Engineer: The target is the nucleotidyltransferase domain protein from Leptospira: MFPLSKNQILTQLKDDKAILSHFGVAQIGLFGSFVRDESNENSDIDILVEFLPEQKTFRNYMDLKIYLEDSFHRKIDLVIKDSLKVRIKDQILSEAVYAA

The starting nanobody, numbered sequentially, is: QVQLQESGGGLVQAGGSLRLSCAASGTSFSPDDMGWYRQAPGKERELVAGINSDGSKEYADSVKSRFTISRDNAKNTVYLQMNSLKPEDTAVYYCAALRVRYVVSGYWGQGTQVTVSS

This is the structural model for those sequences.
Amino acid sequence: MFPLSKNQILTQLKDDKAILSHFGVAQIGLFGSFVRDESNENSDIDILVEFLPEQKTFRNYMDLKIYLEDSFHRKIDLVIKDSLKVRIKDQILSEAVYAA
Amino acid sequence: QVQLQESGGGLVQAGGSLRLSCAASGTSFSPDDMGWYRQAPGKERELVAGINSDGSKEYADSVKSRFTISRDNAKNTVYLQMNSLKPEDTAVYYCAALRVRYVVSGYWGQGTQVTVSS
């Protein structure tokens, strides 16, 4: 069994487009240790999400987090793009890789 | 590092009531949104109730009119008043919270068991 990788995560997110649309997801991507190839068996998965207008809700956020944690069997650090503060946003956006 | 501590779970007969509390600690700032999810054996974790920072509320259809969510921002605490309990309400109840500061972060509590006997 191959360890969980950046490409496996991105492929799963791409394949799940219809399911992700149910949670109001407009765009979704990966950042952090998996993108930098610094992950290990215990690394959290850092996910960057952008919701459709009026779809940024408590239910959609938490249901998406549950879905992703169940899908990858890992803790998900789920970060909303338009809620990022300017100082942190540039760093995260510079490294993020979106699922196509 | 927000920590969520649930309390108020237990065993109760059908038709009875329980009040769950969840206090957020490890932060000087109130969470923005708080709520409750539950998970019965063999089922997916599902929303029970949510309350936003502006006080607006959302409930699962199965608990509408029987459960009431409220919050005390001075104590960083969310409450779930559960009335007219049914055996189908038996589950582990999880507190959930969102904190918006520099990033949006979601947190889970450890869970508290609610058992409704017939």

Analyst: All structures here are model-generated, and the binding effects are predicted from them rather than measured.

Engineer: What happens on mutating binder aspartate 33 to glutamate?

Analyst: Asp33, in CDR1, rests against target Phe58. The mutation is predicted to be deleterious. No reliable bound arrangement emerges, so contacts cannot explain why. The starting design remains the parent sequence.

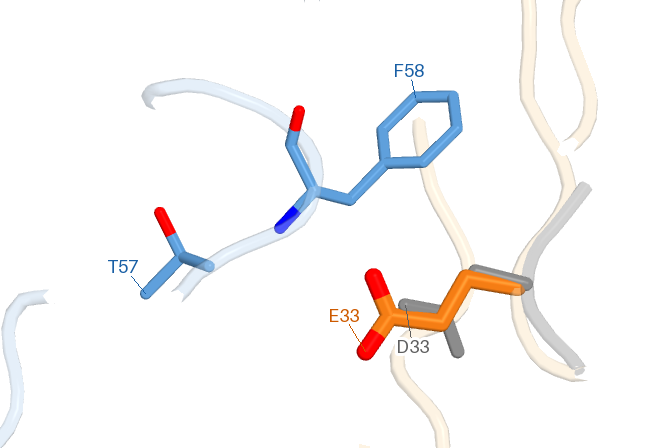
Aspartate 33 to glutamate near target Thr57 and Phe58, with the old side chain gray, the new one orange and target residues blue. Each close-up shows one of several predicted models, with close polar atoms joined by dashes; the text goes by what most predictions agree on, which may be fewer bonds.

Engineer: And valine 104 to threonine, in the binder's CDR3?

Analyst: Val104 lies against target Tyr61 and Ile80. Predicted affinity increases greatly, and this variant becomes the parent sequence. Thr104 keeps both contacts, adds target Val79, and hydrogen-bonds to the target's Ile80 backbone and Ser83. Threonine is shaped much like valine, so it probably preserves the fit while its hydroxyl satisfies nearby polar groups.

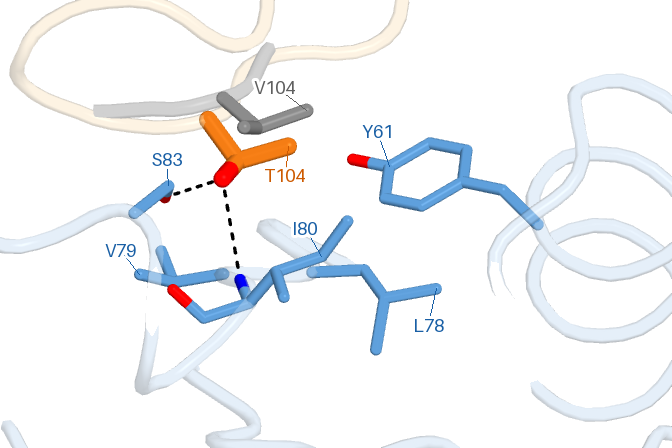
Valine 104 to threonine, with target Tyr61, Val79, Ile80 and Ser83.

Engineer: What about binder glycine 106 to valine?

Analyst: This CDR3 glycine hydrogen-bonds through its backbone to target Tyr61. The predicted effect is negative, so glycine stays. Val106 trades that bond for packing against target Tyr61, Met62 and Lys65. Among other shifts, binder Glu58 loses its salt bridge to target Arg59, suggesting that the branched side chain nudges the whole nanobody out of position.

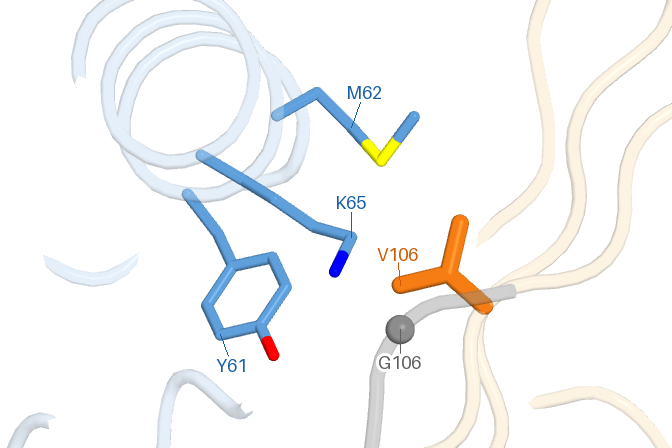
Glycine 106 to valine, with target Tyr61, Met62 and Lys65.

Engineer: How does binder alanine 96 to serine fare?

Analyst: Ala96, in CDR3, contacts target Phe58. The mutation is predicted to diminish binding and is dropped. Ser96 only grazes target Phe58 and Met62, and its hydroxyl probably gives up water without finding a partner among these nonpolar side chains.

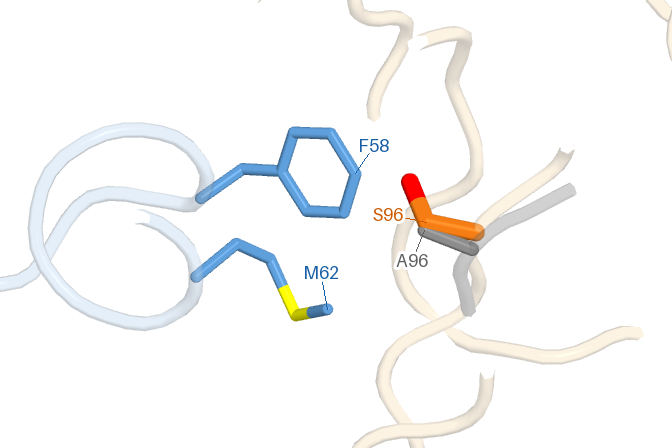
Alanine 96 to serine, with target Phe58 and Met62.

Engineer: Suppose the binder takes both arginine 101 to tyrosine and valine 103 to isoleucine?

Analyst: Both are in CDR3, where Arg101 has no consistent partner and Val103 touches target Val79, Leu84 and Ile88. The pair is predicted to be beneficial and joins the parent sequence. Tyr101 brushes target Lys85, Ile103 retains Val79 and Leu84, and binder Thr104 loses its bond to target Ser83. These contacts do not explain the gain. Removing a positive charge near Lys85 might help, but neither mutation can be credited alone.

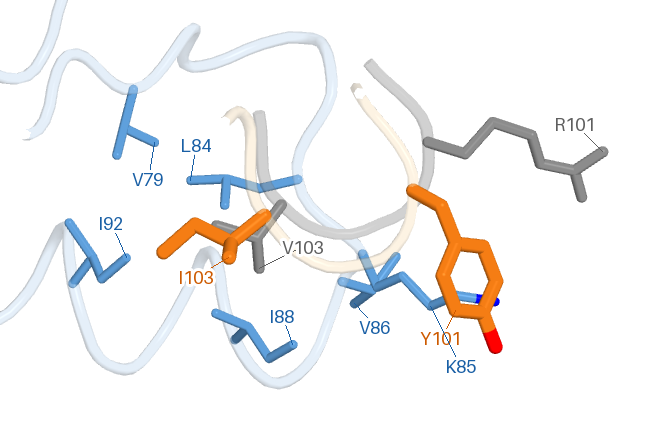
Arginine 101 to tyrosine and valine 103 to isoleucine, with target Val79, Leu84, Lys85 and Ile88.

Engineer: What does binder glycine 35 to arginine do?

Analyst: Gly35, in CDR1, lightly touches target Phe58. Predicted affinity decreases sharply, so glycine is retained. The variant cannot be placed reliably on the target, perhaps because there is no room for a side chain beside that ring.

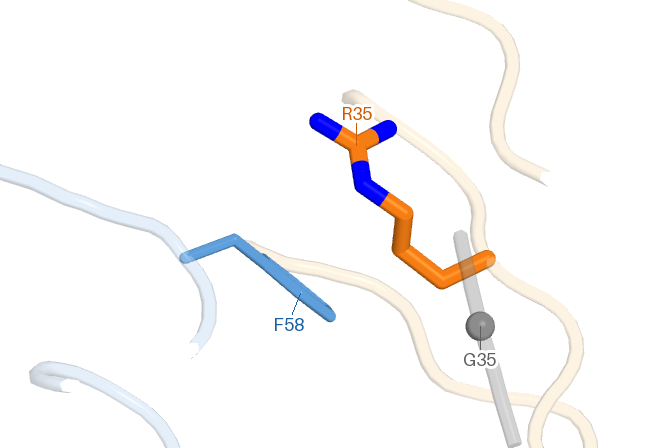
Glycine 35 to arginine, beside target Phe58.

Engineer: And binder aspartate 33 to tyrosine with serine 105 to tryptophan?

Analyst: Asp33 sits against target Phe58, while Ser105, in CDR3, skims target Tyr61. The predicted effect is strongly negative, and neither is kept. Tyr33 contacts target Thr57 and Phe58 and hydrogen-bonds to the target's Lys56 backbone, but Trp105 finds no lasting partner. Binder Glu58, Tyr102 and Ile103 each lose packing. The added bulk may distort the fit, though either mutation could be responsible.

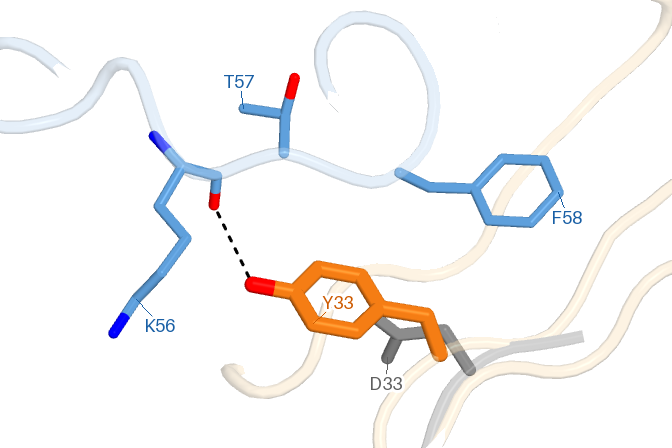
Aspartate 33 to tyrosine, with target Lys56, Thr57 and Phe58.

Engineer: How about leucine 98 to phenylalanine, in the binder's CDR3?

Analyst: Leu98 nestles against target Phe58 and Tyr61. The mutation is predicted to be highly deleterious, so leucine stays. Phe98 keeps both partners and also reaches target Ile80, so the contacts leave the loss unexplained. A rigid, flat ring may simply fit this space less well.

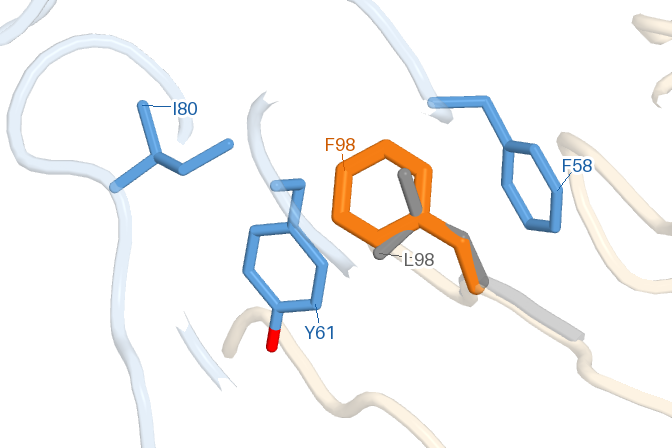
Leucine 98 to phenylalanine, with target Phe58, Tyr61 and Ile80.

Engineer: What comes of binder serine 105 to arginine?

Analyst: Ser105 makes only glancing contact with target Tyr61. Predicted affinity decreases, and the parent sequence stands. Arg105 forms a salt bridge with target Asp77. However, neighboring binder Thr104, while regaining target Ser83, loses its packing with target Tyr61 and Val79 and its bond to the Ile80 backbone. The new ion pair probably pulls the loop away from more valuable interactions.

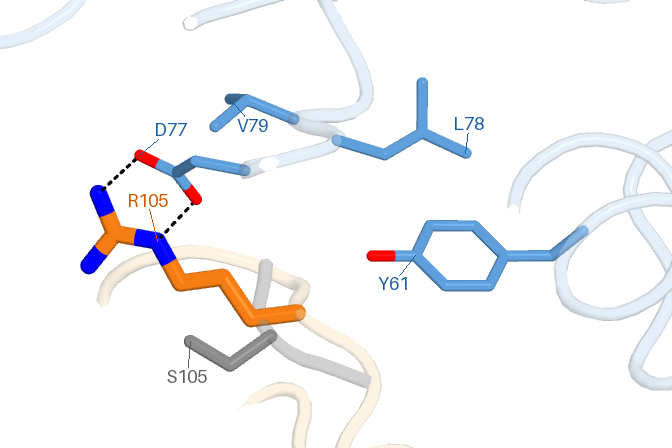
Serine 105 to arginine, with target Tyr61, Asp77 and Val79.

Engineer: What if binder glutamate 58 to aspartate accompanies glycine 106 to tryptophan?

Analyst: Glu58, in CDR2, lies along target Arg59 in a salt bridge, and Gly106 bonds to target Tyr61. The pair is predicted to diminish binding greatly and is discarded. No dependable complex emerges. Aspartate may be too short or tryptophan too large, but their effects cannot be separated.

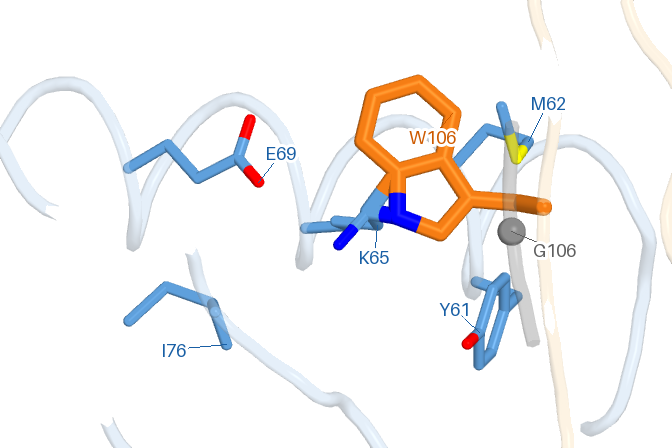
Glycine 106 to tryptophan, with target Tyr61, Met62, Lys65 and Glu69.

Engineer: And binder leucine 98 to serine?

Analyst: Leu98 still meets target Phe58 and Tyr61. The predicted effect is negative, so leucine remains. Ser98 touches both rings, but binder Ala96 loses its contact with Phe58. Given the phenylalanine result, this site seems to prefer a medium-sized aliphatic side chain.

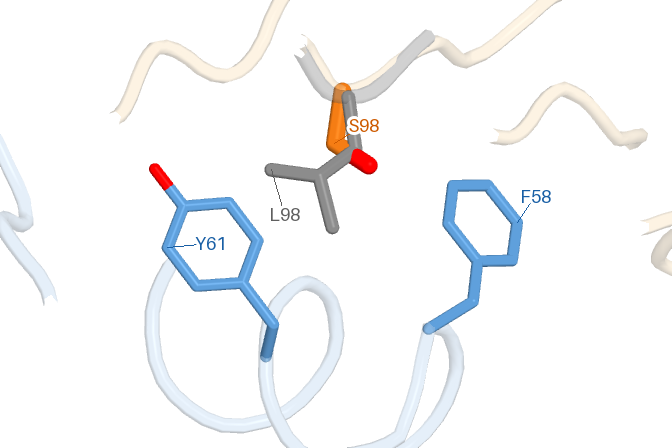
Leucine 98 to serine, with target Phe58 and Tyr61.

Engineer: What follows from binder tyrosine 102 to proline?

Analyst: In the parent sequence, this CDR3 tyrosine leans on target Ile88. The mutation is predicted to boost binding and is carried forward. Pro102 rests against target Lys85, and their backbones hydrogen-bond, as Tyr102 did with Lys85 in the starting design. Binder Ile103 picks up Ile88 and binder Trp108 bonds to target Glu69, although binder Leu47 loses target Phe58. Proline's restricted backbone may hold the loop in a suitable shape.

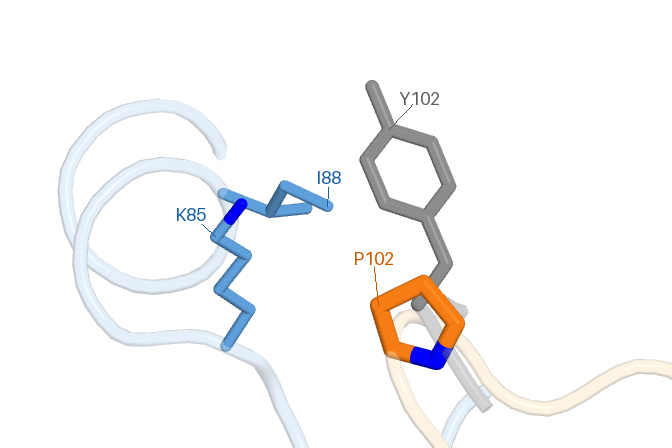
Tyrosine 102 to proline, with target Lys85 and Ile88.

Engineer: How does binder glycine 35 to asparagine fare?

Analyst: Gly35 is just within reach of target Phe58. The mutation is predicted to be strongly deleterious and is dropped. The binding geometry is uncertain, as with arginine, which suggests that even a modest, uncharged side chain crowds this spot.

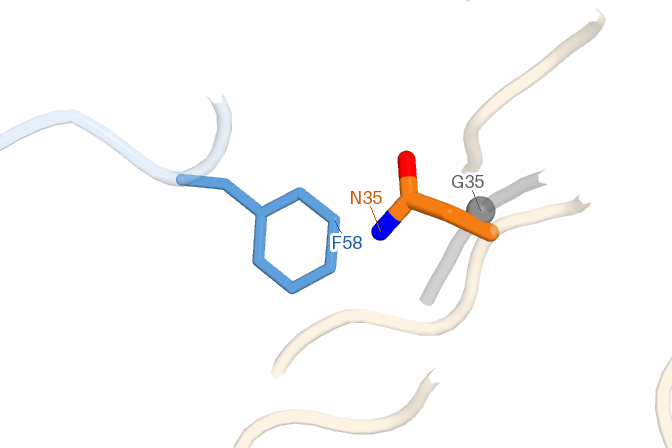
Glycine 35 to asparagine, beside target Phe58.

Engineer: What about valine 100 to arginine plus glycine 106 to serine, both in the binder's CDR3?

Analyst: Val100 grazes target Ser83, and Gly106 has its backbone bond to target Tyr61. Predicted affinity increases, making this the parent sequence. Arg100 hydrogen-bonds to the backbone of target Lys56, despite their like charges. Ser106 exchanges the Tyr61 bond for contact with target Met62 and Lys65, and binder Tyr37 gains contact with target Phe58 and a bond to the target's Asp63 backbone. Serine may be small enough to fit where valine does not, but either mutation could supply the benefit.

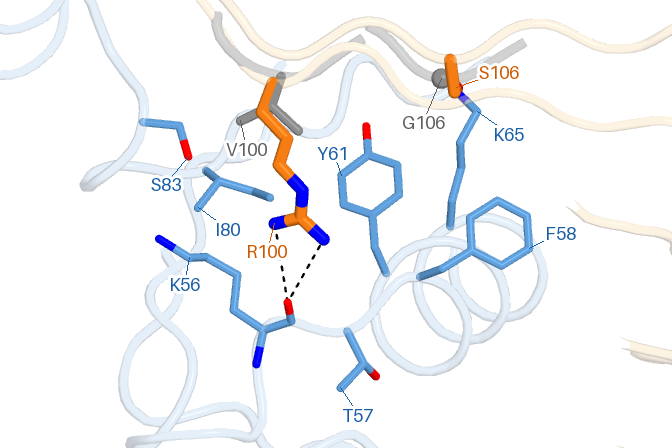
Valine 100 to arginine and glycine 106 to serine, with target Lys56, Tyr61, Lys65 and Ser83.

Engineer: And binder glycine 35 to aspartate?

Analyst: Gly35 still brushes target Phe58. The predicted effect is strongly negative, so glycine stays. Again, no trustworthy arrangement appears. With positive, neutral and negative replacements all faring badly, lack of space is a likelier cause than charge.

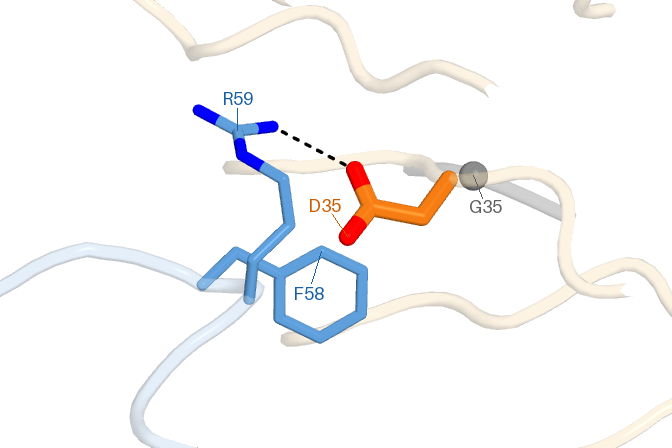
Glycine 35 to aspartate, with target Phe58 and Arg59.

Engineer: What happens with binder leucine 98 to methionine and serine 106 to proline?

Analyst: Leu98 contacts target Phe58 and Tyr61, and Ser106 contacts target Met62 and Lys65. Predicted affinity decreases steeply, and neither mutation is kept. The complex is too uncertain to assign contacts. Proline might distort the backbone, or methionine might fit less snugly, but this variant cannot tell those apart.

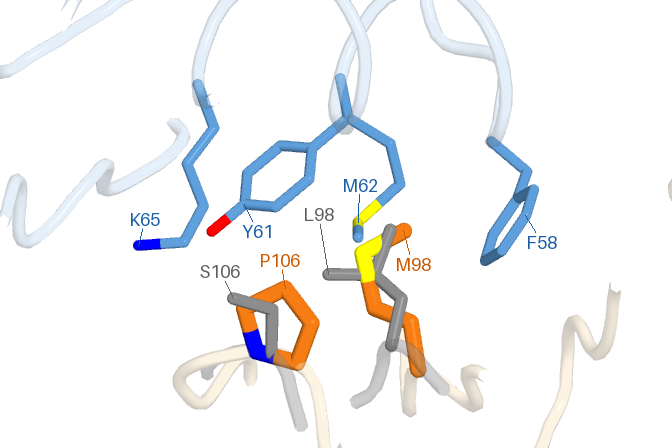
Leucine 98 to methionine and serine 106 to proline, with target Phe58, Tyr61, Met62 and Lys65.

Engineer: How about binder aspartate 54 to glycine with proline 102 to arginine?

Analyst: Asp54, in CDR2, has no stable contact, while Pro102 touches and hydrogen-bonds to target Lys85. The pair is predicted to be deleterious and is set aside. Gly54 also lacks a partner. Arg102 shifts its backbone bond to target Ser83 and puts positive charge against Lys85, while binder Tyr37 and Asn52 lose interactions. Repulsion and a looser loop are plausible causes, though a contribution from the glycine cannot be excluded.

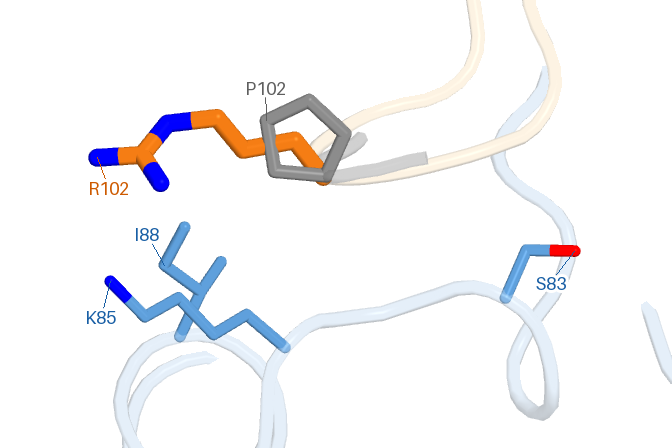
Proline 102 to arginine, with target Ser83, Lys85 and Ile88.

Engineer: Which design is best overall?

Analyst: It combines valine 100 to arginine, arginine 101 to tyrosine, tyrosine 102 to proline, valine 103 to isoleucine, valine 104 to threonine and glycine 106 to serine. Its interface is confidently modelled, and its predicted binding is far better than the starting design's: QVQLQESGGGLVQAGGSLRLSCAASGTSFSPDDMGWYRQAPGKERELVAGINSDGSKEYADSVKSRFTISRDNAKNTVYLQMNSLKPEDTAVYYCAALRRYPITSSYWGQGTQVTVSS

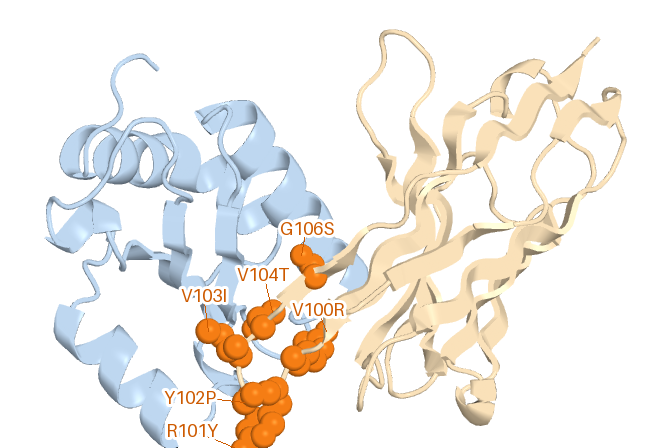
The final complex, with the target pale blue, the binder pale orange and side chains that differ from the start as orange spheres.

Engineer: So what does this target want from a binder?

Analyst: The predictions favor covering the target's helical patch of Phe58, Tyr61, Met62 and Ile66 with largely nonpolar side chains: binder Tyr37, Leu47 and Trp108 from the framework, a small alanine at 96 and a medium-sized leucine at 98. Binder Asp33 and Glu58 are retained beside target Phe58 and Arg59, respectively.

Along target Val79 to Ile88, they favor a CDR3 that combines packing with hydrogen bonds to the target's backbone. Binder Thr104 gives the clearest gain, and Pro102 also helps on its own. Binder Arg100, Tyr101, Ile103 and Ser106 are supported only as parts of pairs.

They also favor keeping binder position 35 as glycine and 106 small, while avoiding serine at 96, aromatic or small polar residues at 98, longer side chains at 33, and a salt bridge from 105 that comes at the expense of Thr104's contacts.